A tryptophan near the start of a helix marks the binding site on this target, a sugar phosphate isomerase/epimerase family protein from Rhizobium. The helix mixes hydrophobic and charged side chains, and beside it runs a strand whose backbone pairs with the fourth strand of a 68-residue minibinder. All structures here are computed, so every effect on binding should be read as a prediction rather than a measurement.

Target sequence: MSSGDTVWFEIDCGWVTRAGADPAAELKRYADRIIAIQMKDMAPKGTATEDGWAATGDGMIDWEKFVPLFRETKAEHIVTEHDNPADWRRFARRSIEHIKALGL

Starting binder sequence: LNLAKRVERDSEPLTDADRDYLPDPNVRIAVLRKMTVGGNIYYLKEFEGAEFVIESRPDGRVSVFLSG

In silico complex, binder last:
Amino acid sequence: MSSGDTVWFEIDCGWVTRAGADPAAELKRYADRIIAIQMKDMAPKGTATEDGWAATGDGMIDWEKFVPLFRETKAEHIVTEHDNPADWRRFARRSIEHIKALGL
Amino acid sequence: LNLAKRVERDSEPLTDADRDYLPDPNVRIAVLRKMTVGGNIYYLKEFEGAEFVIESRPDGRVSVFLSG
Repeated sequence: MSSGDTVWFEIDCGWVTRAGADPAAELKRYADRIIAIQMKDMAPKGTATEDGWAATGDGMIDWEKFVPLFRETKAEHIVTEHDNPADWRRFARRSIEHIKALGL
Repeated sequence: LNLAKRVERDSEPLTDADRDYLPDPNVRIAVLRKMTVGGNIYYLKEFEGAEFVIESRPDGRVSVFLSG
């Protein structure tokens, strides 16, 4: 399987962090294979609602730290996701505002 | 065919609920188009010159895709 064997990754920063791993290490390790970045954010520790997820920029992840690393990947897509938002329109609005403020 | 162009091509009419709920009076974001495929609802929106697609799934999951 020589032609067409390239495996492309989507990295999910929220799930990487929740799993106890470092998104920076994963971004650096797989920079040449990452085609999409999911900017999923984690709510503050102890949050009982929304399964502990937050809109991008409203949670615990310091996105400014990772943005330079995103630019070193092959990523063509930025996406964010929330599995159970209480107000999906607020989730979308807050996430869009923060992503644009990061210069993405 | 990227997702934003697909939503634009295959759009359906917005309802009053779509307009009344999506425009935030404190944020200048406009819903441009809406498409329903396989139970998922896709909204094409614009903010500060960029287009976004919001995917709302029946199971409650919501995704936002930055286009461009």

Each round makes substitutions in the parent sequence, meaning the best binder up to that point.

Round 1 combines I29H, V64F and F65L. The binder's loop residue Ile29 only grazes target Arg93. On the fourth strand, Val64 pairs with the backbone of target Thr80 and packs against Thr80, Ala92 and Ile96, while Phe65 rests on target Val79. The combination is predicted to be strongly deleterious, and no reliable bound arrangement emerges. Phenylalanine may be too large for the valine's space between strand and helix, although its effect is not isolated.

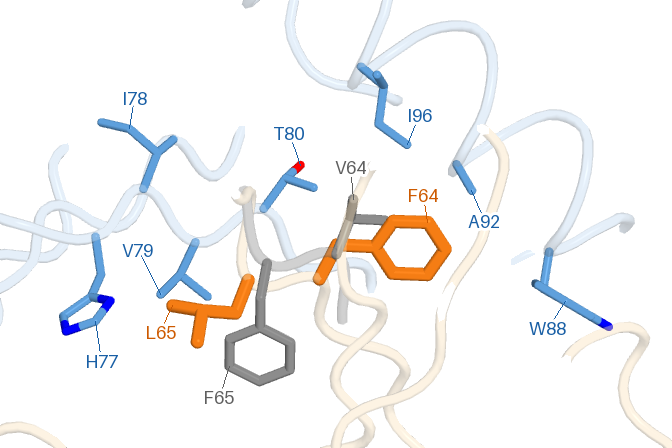
V64F and F65L near target Val79, Thr80, Ala92 and Ile96, with old side chains in gray, new ones in orange and target residues in blue. Each close-up shows one of several predicted models, with close polar atoms joined by dashes; the description keeps to bonds found in a majority of the models.

Round 2 pairs F52V with F65D. Phe52, on the binder's third strand, lies against target Ile96 and Lys100, and Phe65 covers target Val79. This variant underperforms in silico and cannot be placed on the target with confidence. Exchanging two rings for a small side chain and a charged one probably sacrifices hydrophobic contact.

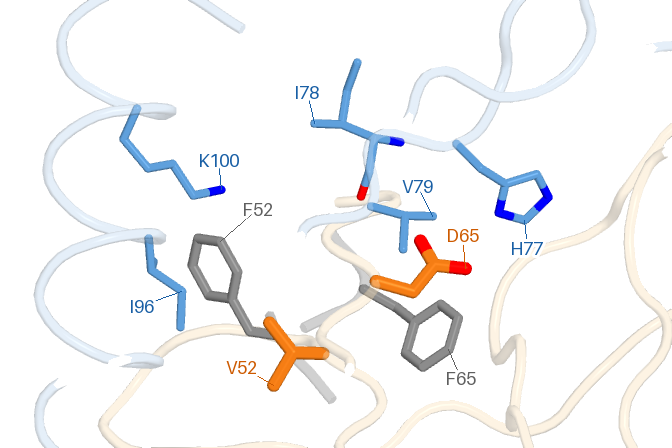
F65D and F52V with target Val79, Ile96 and Lys100.

In round 3, E48L changes a loop residue that brushes target Lys100, R61W replaces a fourth-strand arginine salt-bridged to target Glu81 and Asp83, and F65V alters the side chain over target Val79. Together they are predicted to be severely damaging. The model yields no trustworthy complex; loss of the charge pairing is one plausible cause.

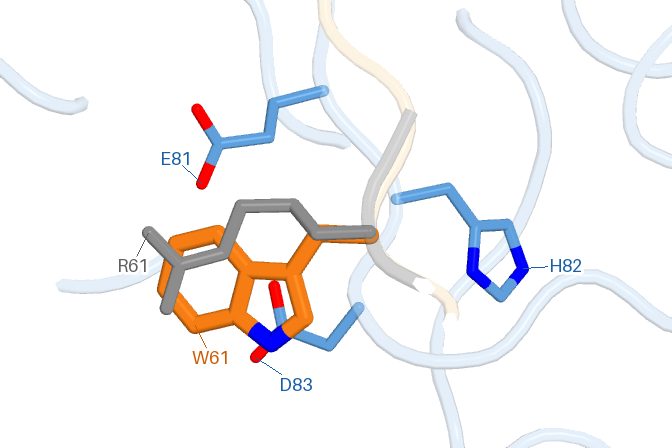
R61W beside target Glu81, His82 and Asp83.

Round 4 introduces Y21L, V27R and S63P. The binder's loop residues Tyr21 and Val27 contact target Arg89 and Arg93, respectively, and Ser63 on the fourth strand hydrogen-bonds to target Glu81. In silico, the variant underperforms by a wide margin, with no well-defined binding mode. Proline lacks both the hydroxyl and a backbone amide hydrogen and could distort the strand, while the new arginine might repel target Arg93.

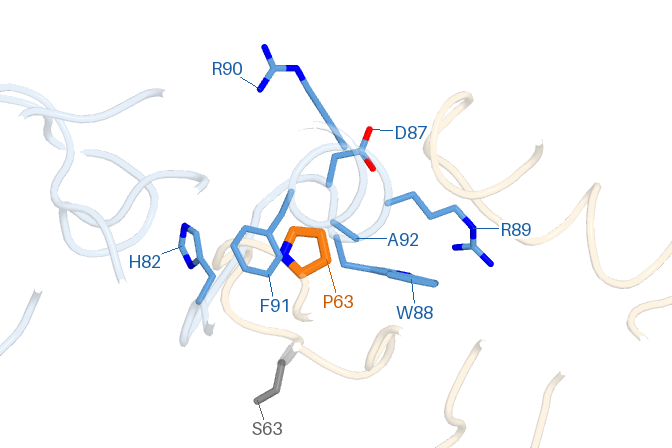
S63P, with the variant overlaid on the parent's pose and target His82, Trp88, Arg89 and Phe91 drawn.

Round 5 makes Y21D, at the tyrosine lying on target Arg89, and R61K, at the arginine bridging target Glu81 and Asp83. The pair is predicted to be deleterious, so the starting design remains the parent sequence. Both new charges look complementary, but the placement is too uncertain to assign contacts. Aspartate may lack the necessary packing surface, or lysine may span two carboxylates less well than arginine.

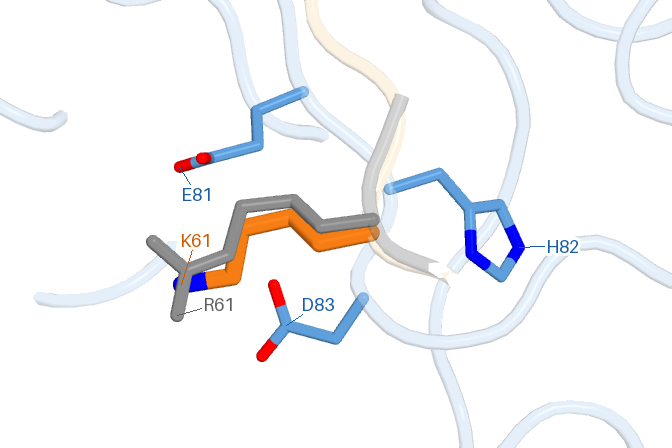
R61K with target Glu81, His82 and Asp83.

Round 6 changes adjacent loop residues through Y21L and L22F. Tyr21 packs against target Arg89, which Leu22 scarcely reaches. The variant outperforms in silico and becomes the parent sequence. Leu21 contacts target Trp88 as well as Arg89, Phe22 lies across target Arg89, Ala92 and Arg93, and binder Phe52 gains contact with target Ile99. The pair probably helps by covering more of the helix, whose arginines offer aliphatic stems and flat guanidinium groups for packing.

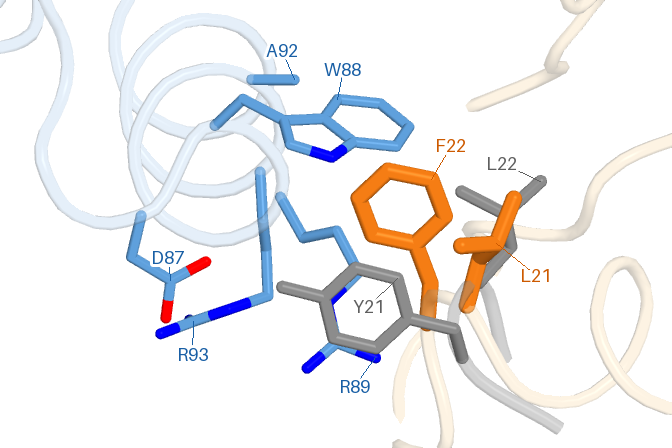
Y21L and L22F with target Trp88, Arg89, Ala92 and Arg93.

Round 7 applies F22A, F47D and F52M. Phe22 makes the helix contacts just described, second-strand Phe47 meets target Ile96, Glu97 and Lys100, and Phe52 touches target Ile96, Ile99 and Lys100. The set is predicted to be damaging. Ala22 hardly reaches target Arg89, Met52 retains only target Ile96, and binder Ala50 loses target Lys100. Asp47 forms a salt bridge with that lysine, which apparently cannot make up for the lost packing.

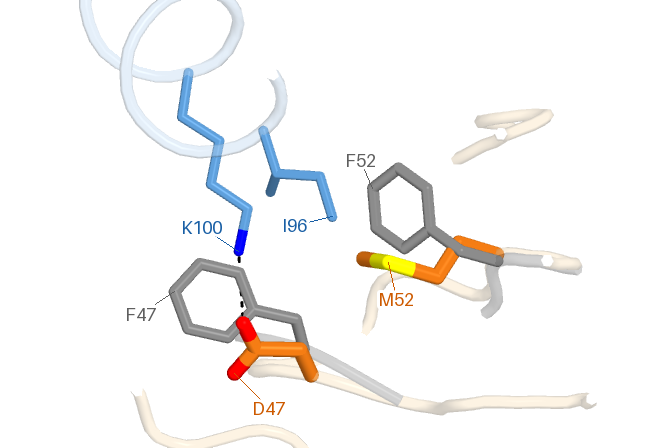
F47D and F52M near target Ile96 and Lys100, with the parent binder overlaid on the new pose.

Round 8 tests L21Q alone, at the leucine touching target Trp88 and Arg89. The predicted effect is strongly deleterious, leaving no dependable model of the complex. Because glutamine is similar in size but polar, this position seems to need a hydrophobic surface, which the earlier tyrosine could also supply and aspartate could not.

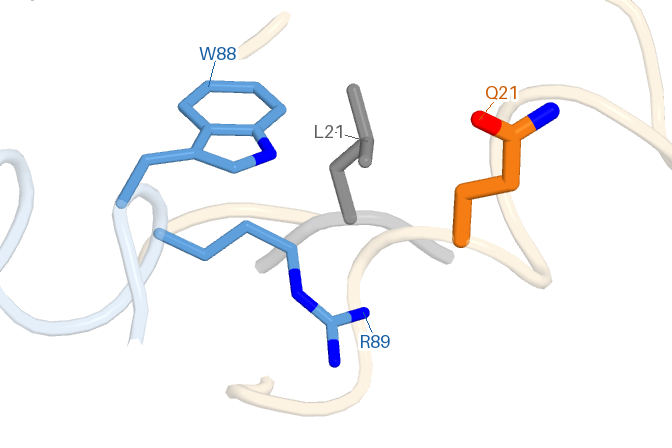
L21Q beside target Trp88 and Arg89, with the variant overlaid on the parent's pose.

Round 9 joins F52W to V62Y. Phe52 contacts target Ile96, Ile99 and Lys100; fourth-strand Val62 pairs with the backbone of target His82 and nestles among Pro85, Trp88 and Phe91. The variant underperforms the parent sequence in silico. The binder sits differently, with Trp52 now against target Thr80, Phe91, Ala92 and Ile96. Tyr62 still touches target Pro85 and Trp88 but trades the His82 pairing for a hydrogen bond to the Pro85 backbone. The tyrosine may be too bulky for the original arrangement.

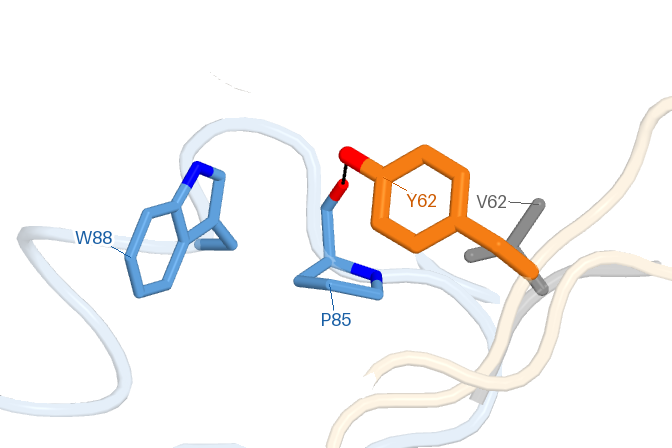
V62Y at target Pro85 and Trp88, with the parent binder overlaid on the new pose.

In round 10, F52Y adds a hydroxyl to the ring facing target Ile96, Ile99 and Lys100. This single substitution is predicted to be highly damaging. No convincing complex is available to show why, but the hydroxyl might be forced among nonpolar side chains without a hydrogen-bond partner.

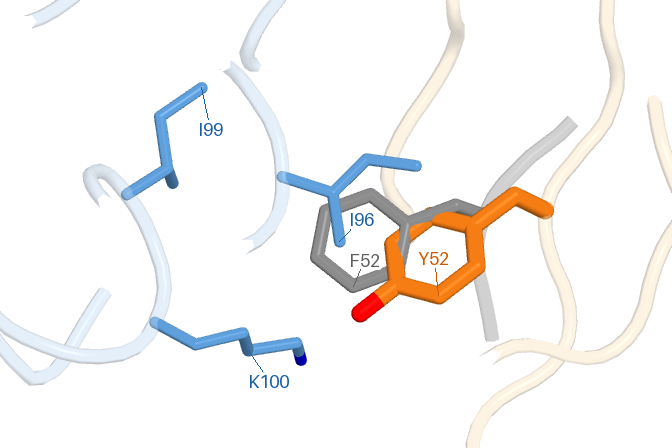
F52Y with target Ile96, Ile99 and Lys100.

Round 11 makes E48D, at the loop glutamate in marginal contact with target Lys100. It is predicted to be neutral and is not retained. Asp48 packs against the lysine and binder Lys45 reaches target Ile96, but with the charge unchanged, these adjustments seem to matter little.

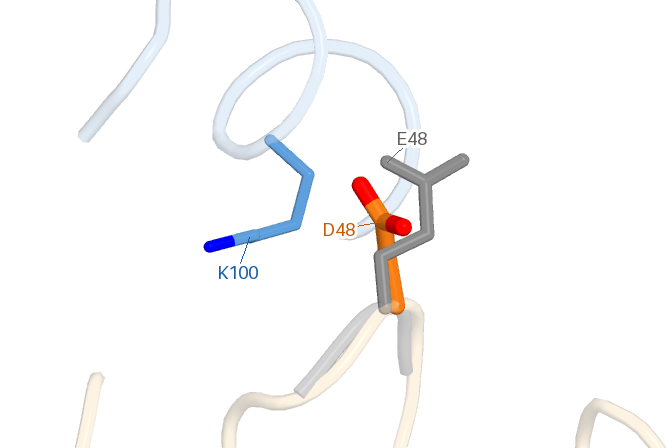
E48D next to target Lys100.

Round 12 introduces S56R on the third strand, where the serine has no consistent contact with the target. The substitution is predicted to be beneficial and enters the parent sequence. Arg56 packs against target Trp88, possibly through a cation–π interaction that serine cannot offer. Binder Arg61 also gains a backbone hydrogen bond with target Asp83, although binder Val62 loses its contact with the tryptophan.

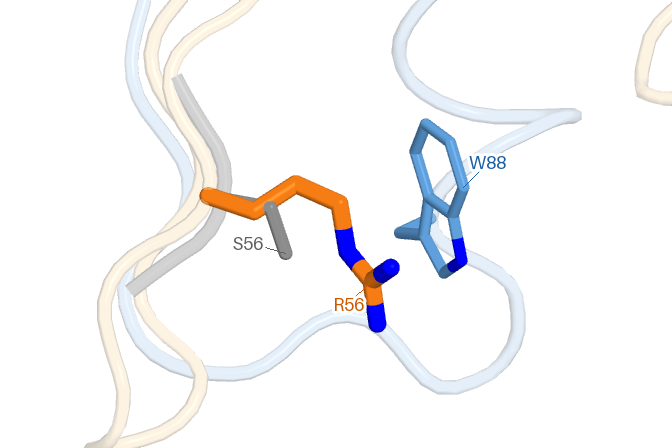
S56R beside target Trp88.

Round 13 combines I29F and F47M. In the current parent sequence, Ile29 rests on target Arg93 and Ile96, and Phe47 on target Ile96, Glu97 and Lys100. The pair is predicted to be tolerated, with no advantage, and is left behind. Phe29 additionally reaches target Glu97, while Met47 keeps the phenylalanine's partners, suggesting that a flexible hydrophobic chain can stand in for that ring in this context.

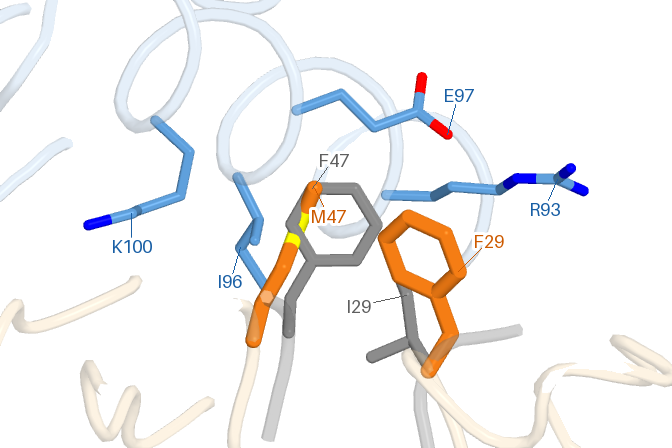
I29F and F47M with target Arg93, Ile96, Glu97 and Lys100.

Round 14 brings together K45V, A50S and G68L. Neither second-strand Lys45 nor C-terminal Gly68 touches the target steadily, while third-strand Ala50 lies against target Lys100. The variant is predicted to be advantageous and takes over as the parent sequence. Leu68 packs along target Ala75, Glu76, His77 and Ile78 and forms a backbone hydrogen bond with Glu76. Ser50 adds a hydrogen bond to target Lys100, Val45 skims target Ile96, and Val62 regains target Trp88. Extending the interface at the end of the paired strand is an attractive explanation, but the three contributions cannot be separated.

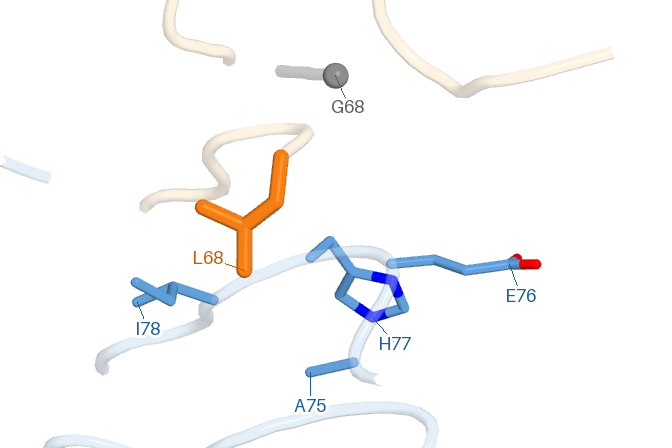
G68L along target Ala75, Glu76, His77 and Ile78, with the parent binder overlaid on the new pose.

Round 15 makes F22W, at the loop ring now lying on target Arg89 and Arg93. The predicted effect is neutral, and phenylalanine stays. Trp22 keeps both contacts and hydrogen-bonds to the backbone of target Arg89. That bond may merely replace one to water, leaving the two aromatic residues roughly equivalent.

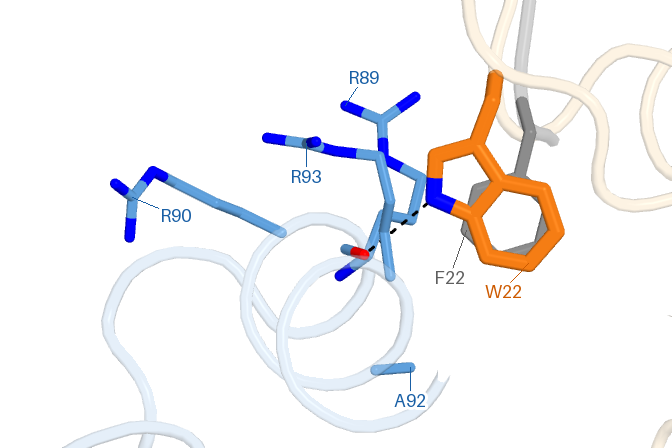
F22W with target Arg89, Arg90, Ala92 and Arg93.

Round 16 comprises V27G, F52W and S67R. Val27 touches target Arg93, Phe52 meets target Ile96, Ile99 and Lys100, and fourth-strand Ser67 lightly contacts target Glu76 and His77. In silico, the variant performs about as well as the parent sequence, which is kept. Gly27 has no steady contact, Arg67 remains peripheral, and Trp52 holds both isoleucines. Binder Ser50 stops packing against target Lys100, and binder Asp24 comes near the like-charged target Glu97. The contacts do not explain why these changes cost so little, but the tolerance of tryptophan suggests that bulk at position 52 was not the sole difficulty in rounds 9 and 10.

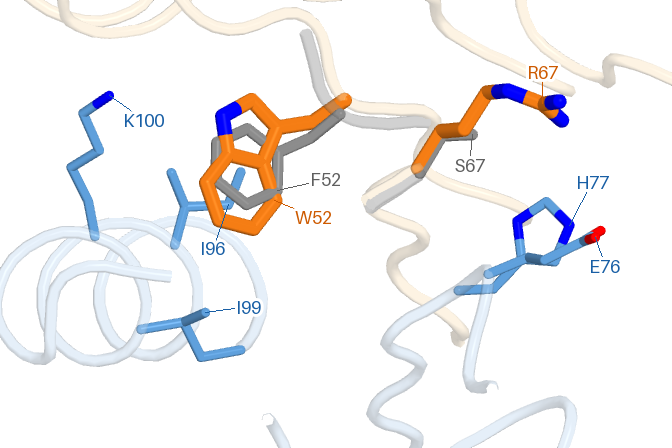
F52W and S67R with target Glu76, His77, Ile96, Ile99 and Lys100.

The best design overall is that of round 14. It carries Y21L, L22F, K45V, A50S, S56R and G68L, greatly outperforms the starting design in silico, and has a confidently modelled interface.

Final binder sequence: LNLAKRVERDSEPLTDADRDLFPDPNVRIAVLRKMTVGGNIYYLVEFEGSEFVIERRPDGRVSVFLSL

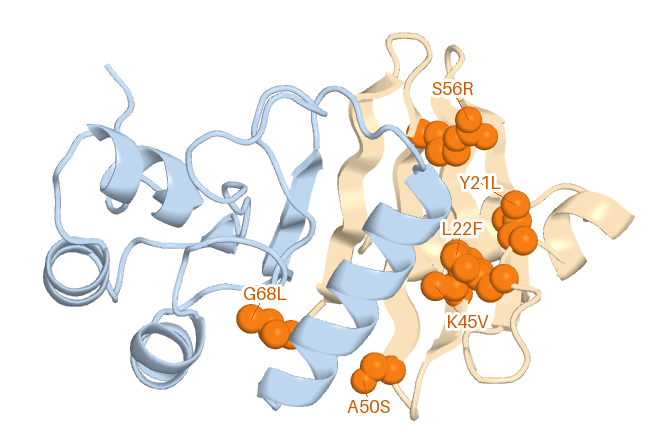
The whole final complex, with the target in pale blue, the binder in pale orange and side chains that differ from the start as orange spheres.

The predictions favor a binder that pairs with the target's strand while covering the adjacent helix. Binder Val62, Val64, Leu66 and Leu68 make backbone hydrogen bonds with target His82, Thr80, Ile78 and Glu76, respectively, with compact hydrophobic side chains apparently suiting positions 62 and 64. Alongside them, Arg61 meets the target's acidic Glu81 and Asp83, Ser63 bonds to the same glutamate, and Phe65 covers target Val79. Over the helix, the favored binder places Leu21 and Arg56 against target Trp88, an aromatic ring at position 22 across target Arg89 and Arg93, and large hydrophobic residues at positions 47 and 52 around target Ile96.

The clearest things to avoid, each predicted to be very damaging alone, are glutamine at binder position 21 and tyrosine at position 52. Combined substitutions argue more tentatively against proline in the pairing strand, aromatic bulk at positions 62 and 64, replacing Arg61 or Phe65, and giving up hydrophobic coverage of the helix for a salt bridge.